The target was a polyhydroxyalkanoic acid system protein from Candidatus Accumulibacter: MSDINIRRQHGKTRADARSSAEHMASELKEEFDLDYAWNGDVMRFKRPGLTGELSLDDSEVTLHIHLGFLLFALKPTIEREVHRFFDENFPT

The starting binder was a nanobody, numbered here sequentially along its chain: EVQLVESGGGLVQAGGSLRLSCAASGFTIRGKLSTWYRQAPGKEREWVAAIRGSDIIEYADSVKGRFTISRDNSKNTVYLQMNSLKPEDTAVYYCNVEDLDRRGPESRYWGQGTQVTVSS

The site had a polar side and a hydrophobic side. On the polar side, the target's helical E30 and E31 met the nanobody's CDR3, while its D33, D35 and R47 formed salt bridges with the nanobody's R45 and E98. On the other, a target loop bearing F69, L70, L71 and L74 met side chains from all three CDRs. Between them, the target's P48 rested against the nanobody's T35, Y37 and W47. All structures and binding outcomes described here were computed, not measured.

With R52->G in CDR2, predicted binding was stronger than for the starting design. The arginine had lain against the target's L70 and hydrogen-bonded to its backbone. Glycine hardly reached that residue, and the binder's E58 also lost its bond to the target's F69 backbone. These losses did not explain the gain, but the design became the baseline, against which the next was judged.

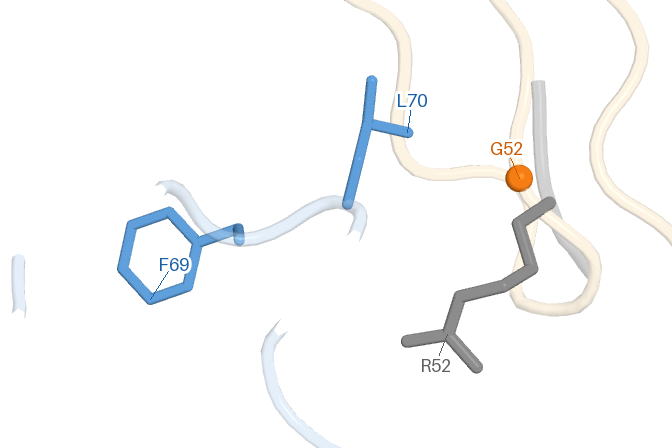
R52->G beside the target's F69 and L70, with the old side chain gray, the new one orange and target residues blue. Only one of the repeated predictions is pictured each time, with dashes for its possible hydrogen bonds; only those that persist from model to model count as bonds in the text.

R30->S + G52->R + S54->D + R103->W was expected to enhance affinity further, and all four mutations were carried forward. In CDR3, R103 had formed salt bridges with the target's E31 and E81. Tryptophan gave these up but kept contact with E31 and F32 and reached L74 and I78, a nonpolar patch suited to a broad ring. The restored R52 bonded to the target's F69 and L70 backbone, while binder positions 30 and 54 made no steady contact. The new hydrophobic packing was a plausible cause, though it was not isolated.

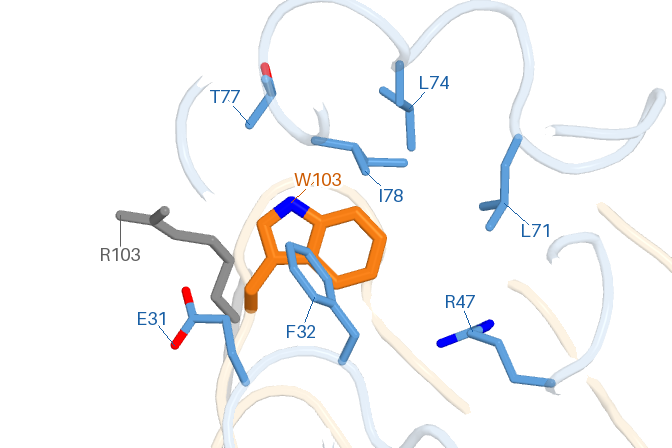
R103->W among the target's E31, F32, L74 and I78.

L33->I + G104->E was strongly disfavored by the calculation. Isoleucine in CDR1 still met the target's L70, but glutamate lost the backbone-to-backbone hydrogen bond from G104 to the target's E31, and the binder's T35 and Y37 left P48. A larger, acidic residue may have fitted poorly against this acidic helix.

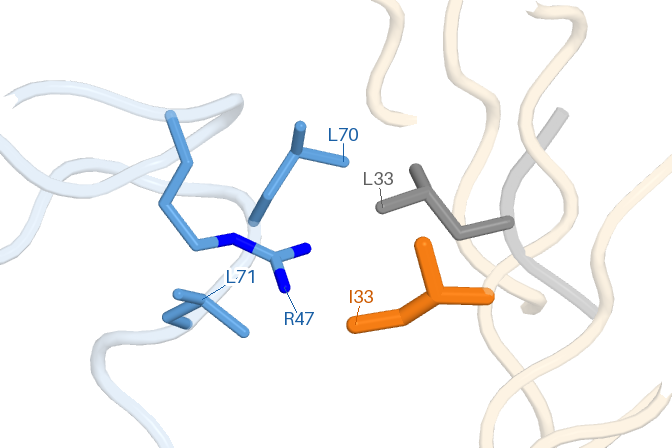
L33->I near the target's R47, L70 and L71.

Predicted affinity was much lower for R52->G + I56->Y + W103->F + R108->K. Tyrosine and phenylalanine preserved their predecessors' contacts. However, glycine surrendered the bonds to the target's F69 and L70 backbone, and lysine lacked those that R108 had made to the backbone of E30 and E31. Lysine keeps the charge, but it may not replace arginine's spread of hydrogen-bond donors.

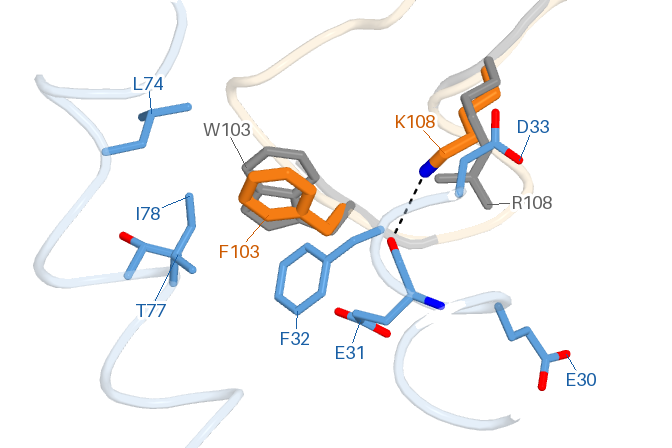
W103->F and R108->K with the target's E30 to D33, L74 and I78.

R52->G + I57->T + W103->L + G104->S was also expected to be a far weaker binder. Leucine stayed on the target's hydrophobic patch but left E31, serine lost the backbone bond to E31, and the R52 bonds disappeared. Binder position 57 made no steady contact before or after. The blame could not be divided.

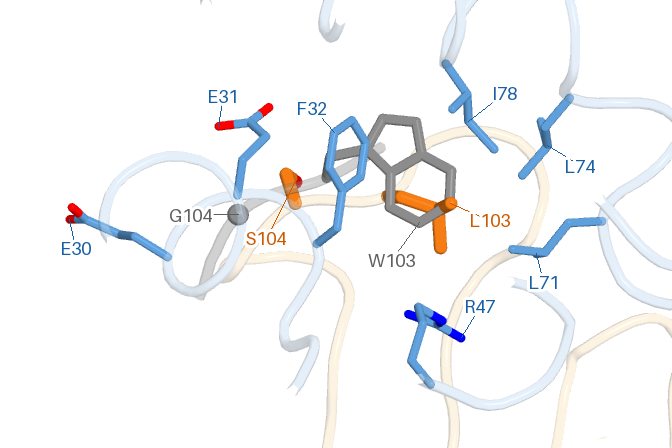
W103->L and G104->S near the target's E31, F32, L74 and I78.

For T35->Q + P105->K, predicted binding was much weaker. Lysine gained a salt bridge to the target's E30, which proline had simply touched. Glutamine, though, only grazed the target's P48, and the binder's R45 lost its bridge to D35. The new ion pair apparently could not offset the poorer seating.

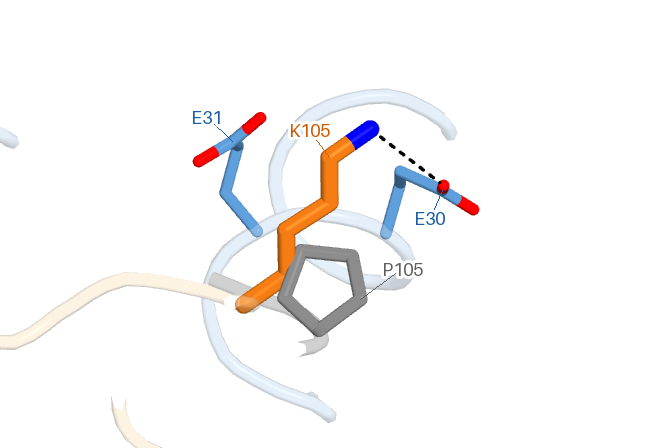
P105->K beside the target's E30 and E31.

L100->M left predicted affinity about the same, and the baseline stood. Leucine in CDR3 had touched the target's L71 and L74, whereas methionine touched only L74. A flexible hydrophobic residue of similar size seemed acceptable here.

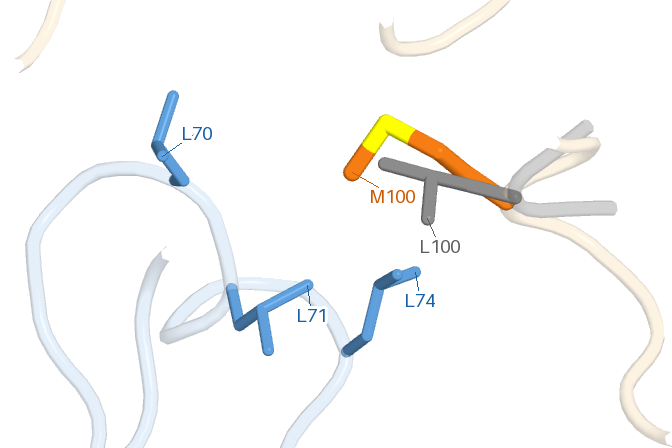
L100->M near the target's L70, L71 and L74.

I56->Y + L100->I + W103->K + P105->R was expected to reduce affinity sharply. K103 and R105 formed salt bridges with the target's E81 and E30, and I100 kept leucine's contacts. Yet lysine abandoned the target's F32, L74 and I78, Y56 missed L70, and the G104 backbone bond was lost. Exposed ion pairs, which compete with water, were probably a poor exchange for this packing.

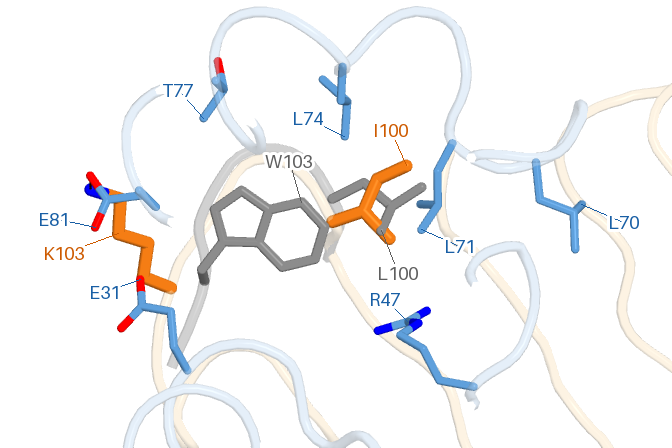
W103->K and L100->I with the target's E31, L71, L74 and E81.

E58->R alone made predicted binding far weaker. Glutamate in CDR2 had rested against the target's L70. Arginine touched F69 as well, but the binder's L33 lost L70. The longer, positive side chain may have disturbed the fit around this loop, or been unwelcome near the binder's own R52.

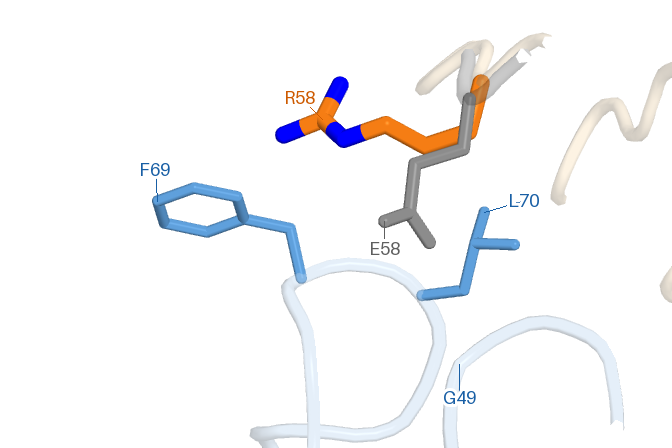
E58->R beside the target's G49, F69 and L70.

L33->I by itself was disfavored by the calculation, though less severely than when paired with G104->E. Both isomers touched the target's L70, and contacts elsewhere changed little, leaving the cause unclear. Isoleucine's branching close to the backbone may have suited the space less well.

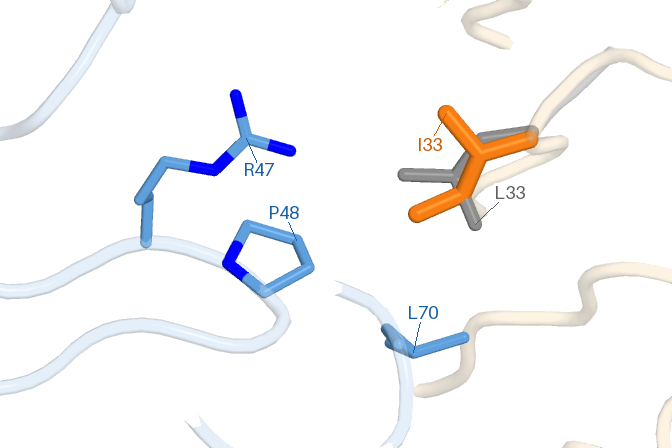
L33->I near the target's R47, P48 and L70.

With K32->Y + I56->V, predicted affinity was higher, and this design became the baseline. Binder position 32 made no steady contact in either form, and the smaller valine still met the target's F69 and L70. Across the interface, the target's D33 gained a salt bridge from R108 and a backbone hydrogen bond from R45. The pair may have let the nanobody settle more closely, but neither mutation could be credited alone.

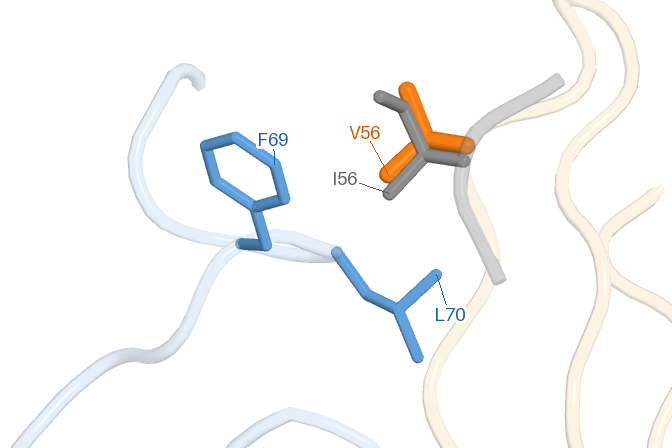
I56->V against the target's F69 and L70.

R52->I + V56->I + W103->L + P105->R was expected to be a much weaker binder. I56 kept valine's contacts, and I52 touched the target's L70 but had no side-chain donor for its backbone. L103 retained only F32 of tryptophan's partners, and R105 scarcely reached E30. Both sides of the site thus appeared more loosely held.

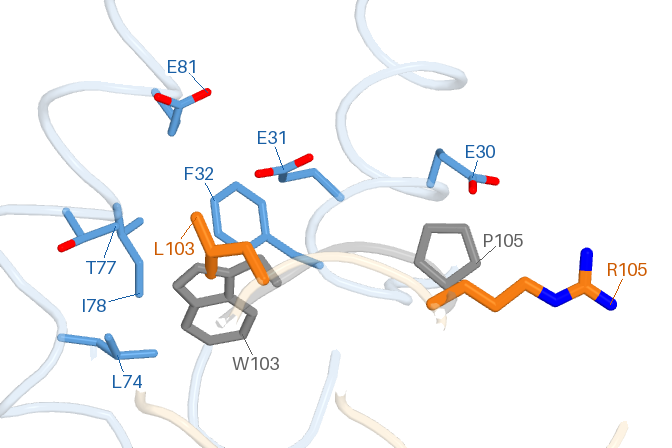
W103->L and P105->R with the target's E30, E31, F32, L74 and I78.

The calculation strongly disfavored L33->I + R52->K + V56->Y + E58->N. The nanobody shifted, moving I33 and K52 from the target's L70 toward L74, while Y56 and N58 took over hydrogen bonding to the L70 and F69 backbone. The binder's T35 lost P48. The new contacts seemed a poor substitute for the original arrangement.

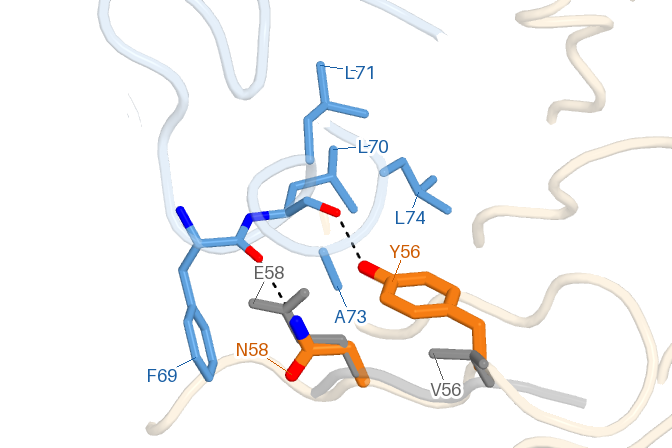
V56->Y and E58->N near the target's F69, L70, A73 and L74, with the old binder laid onto the new pose.

I57->F + L100->F gave much lower predicted affinity. F57 only brushed the target's L70, and F100 kept L74 but lost L71. Methionine had lost L71 without penalty, so added bulk was a likelier cause, consistent with the binder's Y37 leaving the target's P48.

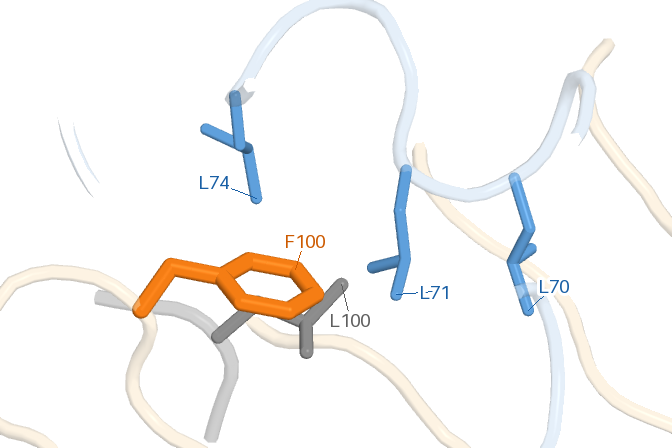
L100->F near the target's L70, L71 and L74.

Predicted binding was far weaker for L33->F + A50->N. No reliable binding geometry emerged, so the new contacts were unknown. The binder's L33 had lain against the target's L70, with A50 just reaching P48 and L70, and larger residues may have crowded this space.

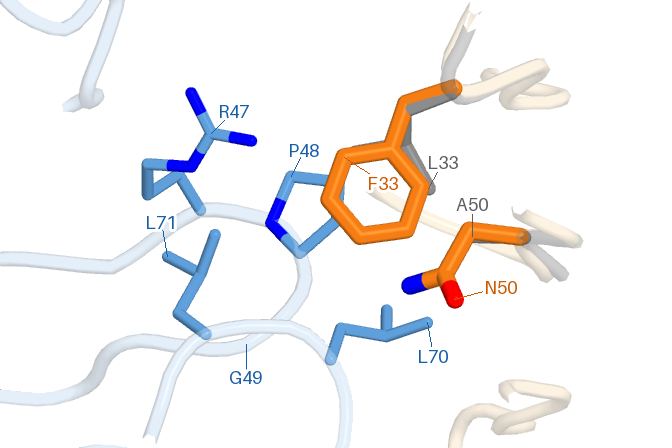
L33->F and A50->N near the target's P48 and L70, with the variant laid onto the earlier design's pose.

R52->G + I57->F + G104->S + R108->N was expected to reduce affinity greatly. This complex, too, could not be modelled with confidence. The mutations replaced the residues that bonded to the target's backbone at F69, L70, E30 and E31, including the arginine paired with D33, which plausibly loosened both sides at once.

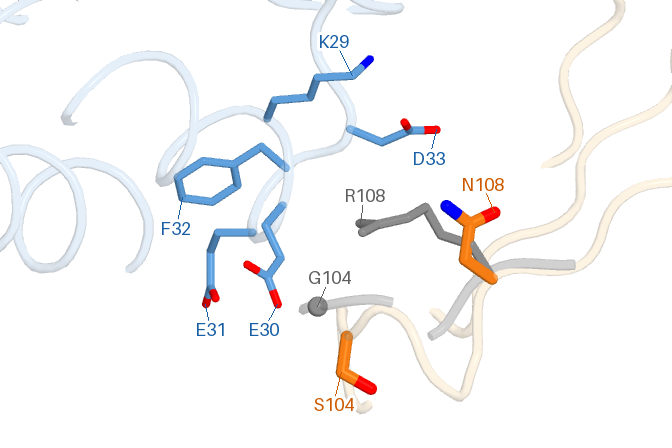
R108->N and G104->S near the target's E30 to D33, with the variant laid onto the earlier design's pose.

With W103->Y alone, predicted affinity was much lower. Tyrosine kept the target's E31 and F32 and touched T77, but lost L74 and I78. Aromatic character was therefore not enough, and tryptophan's larger double ring probably spanned the patch better.

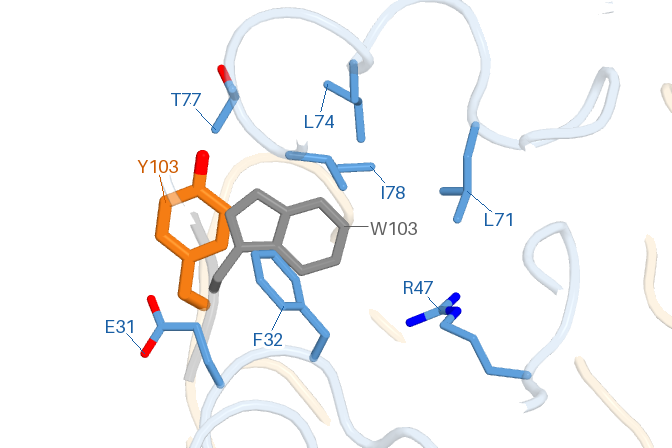
W103->Y among the target's E31, F32, L74, T77 and I78.

T35->P + R52->K + V56->I + G104->S was heavily disfavored by the calculation. Its placement was too uncertain to read contacts from. Proline may have distorted the binder strand facing the target's P48, and the backbone bonds made by R52 and G104 were also at risk.

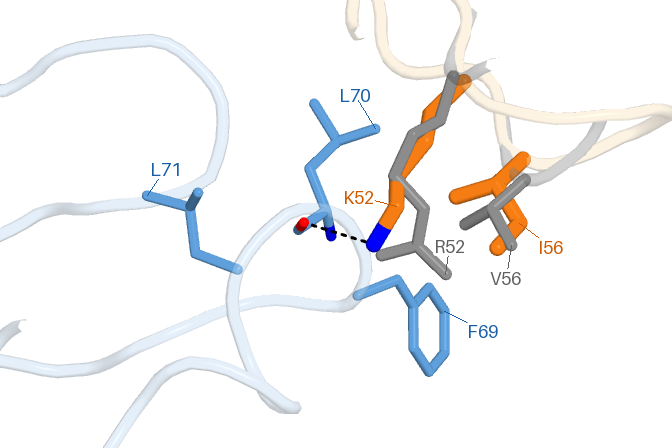
R52->K and V56->I near the target's F69, L70 and L71.

For V56->I + L100->F + P105->D + R108->N, predicted binding was again far weaker, and no dependable complex was obtained. Aspartate put a negative charge where proline had met the target's E30, and asparagine could not form a salt bridge to D33. Either might have weakened the hold on this acidic stretch.

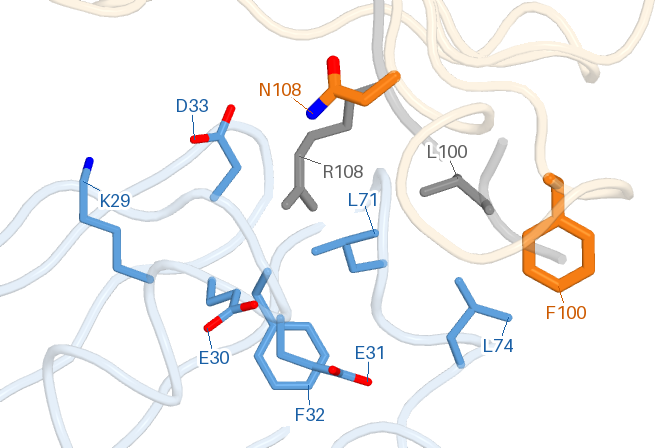
L100->F and R108->N with the target's E30, E31, D33, L71 and L74, the variant laid onto the earlier design's pose.

The best design differed from the start by R30->S + K32->Y + S54->D + I56->V + R103->W. It was expected to be a much stronger binder, and its interface was modelled with confidence: EVQLVESGGGLVQAGGSLRLSCAASGFTISGYLSTWYRQAPGKEREWVAAIRGDDVIEYADSVKGRFTISRDNSKNTVYLQMNSLKPEDTAVYYCNVEDLDRWGPESRYWGQGTQVTVSS

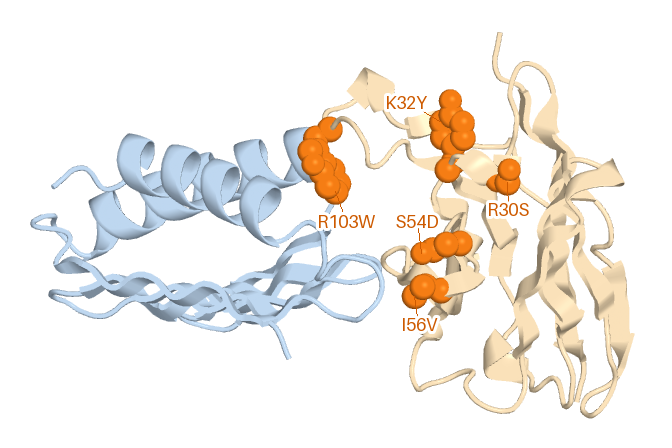
The whole final complex, with the target pale blue, the binder pale orange and side chains that differ from the start as orange spheres.

The predictions favored a binder with tryptophan at 103, covering the target's F32, L74 and I78, and modest aliphatic residues against its hydrophobic loop: leucine at 33, valine at 56, and leucine or methionine at 100. On the polar side, the best design used R45 and R108 for the target's acidic stretch, E98 for its R47, and G104 and P105 to lie close to E31 and E30. The binder's T35, Y37 and W47 held the target's P48. R52 bonded to the loop backbone, although glycine had been favored there in the starting background.

The clearest mutations to avoid, each disfavored on its own, were W103->Y, E58->R and L33->I. Combined mutations also argued, less directly, against replacing G104 or R108, adding bulk around the target's P48 and L70, or giving up close packing for new salt bridges.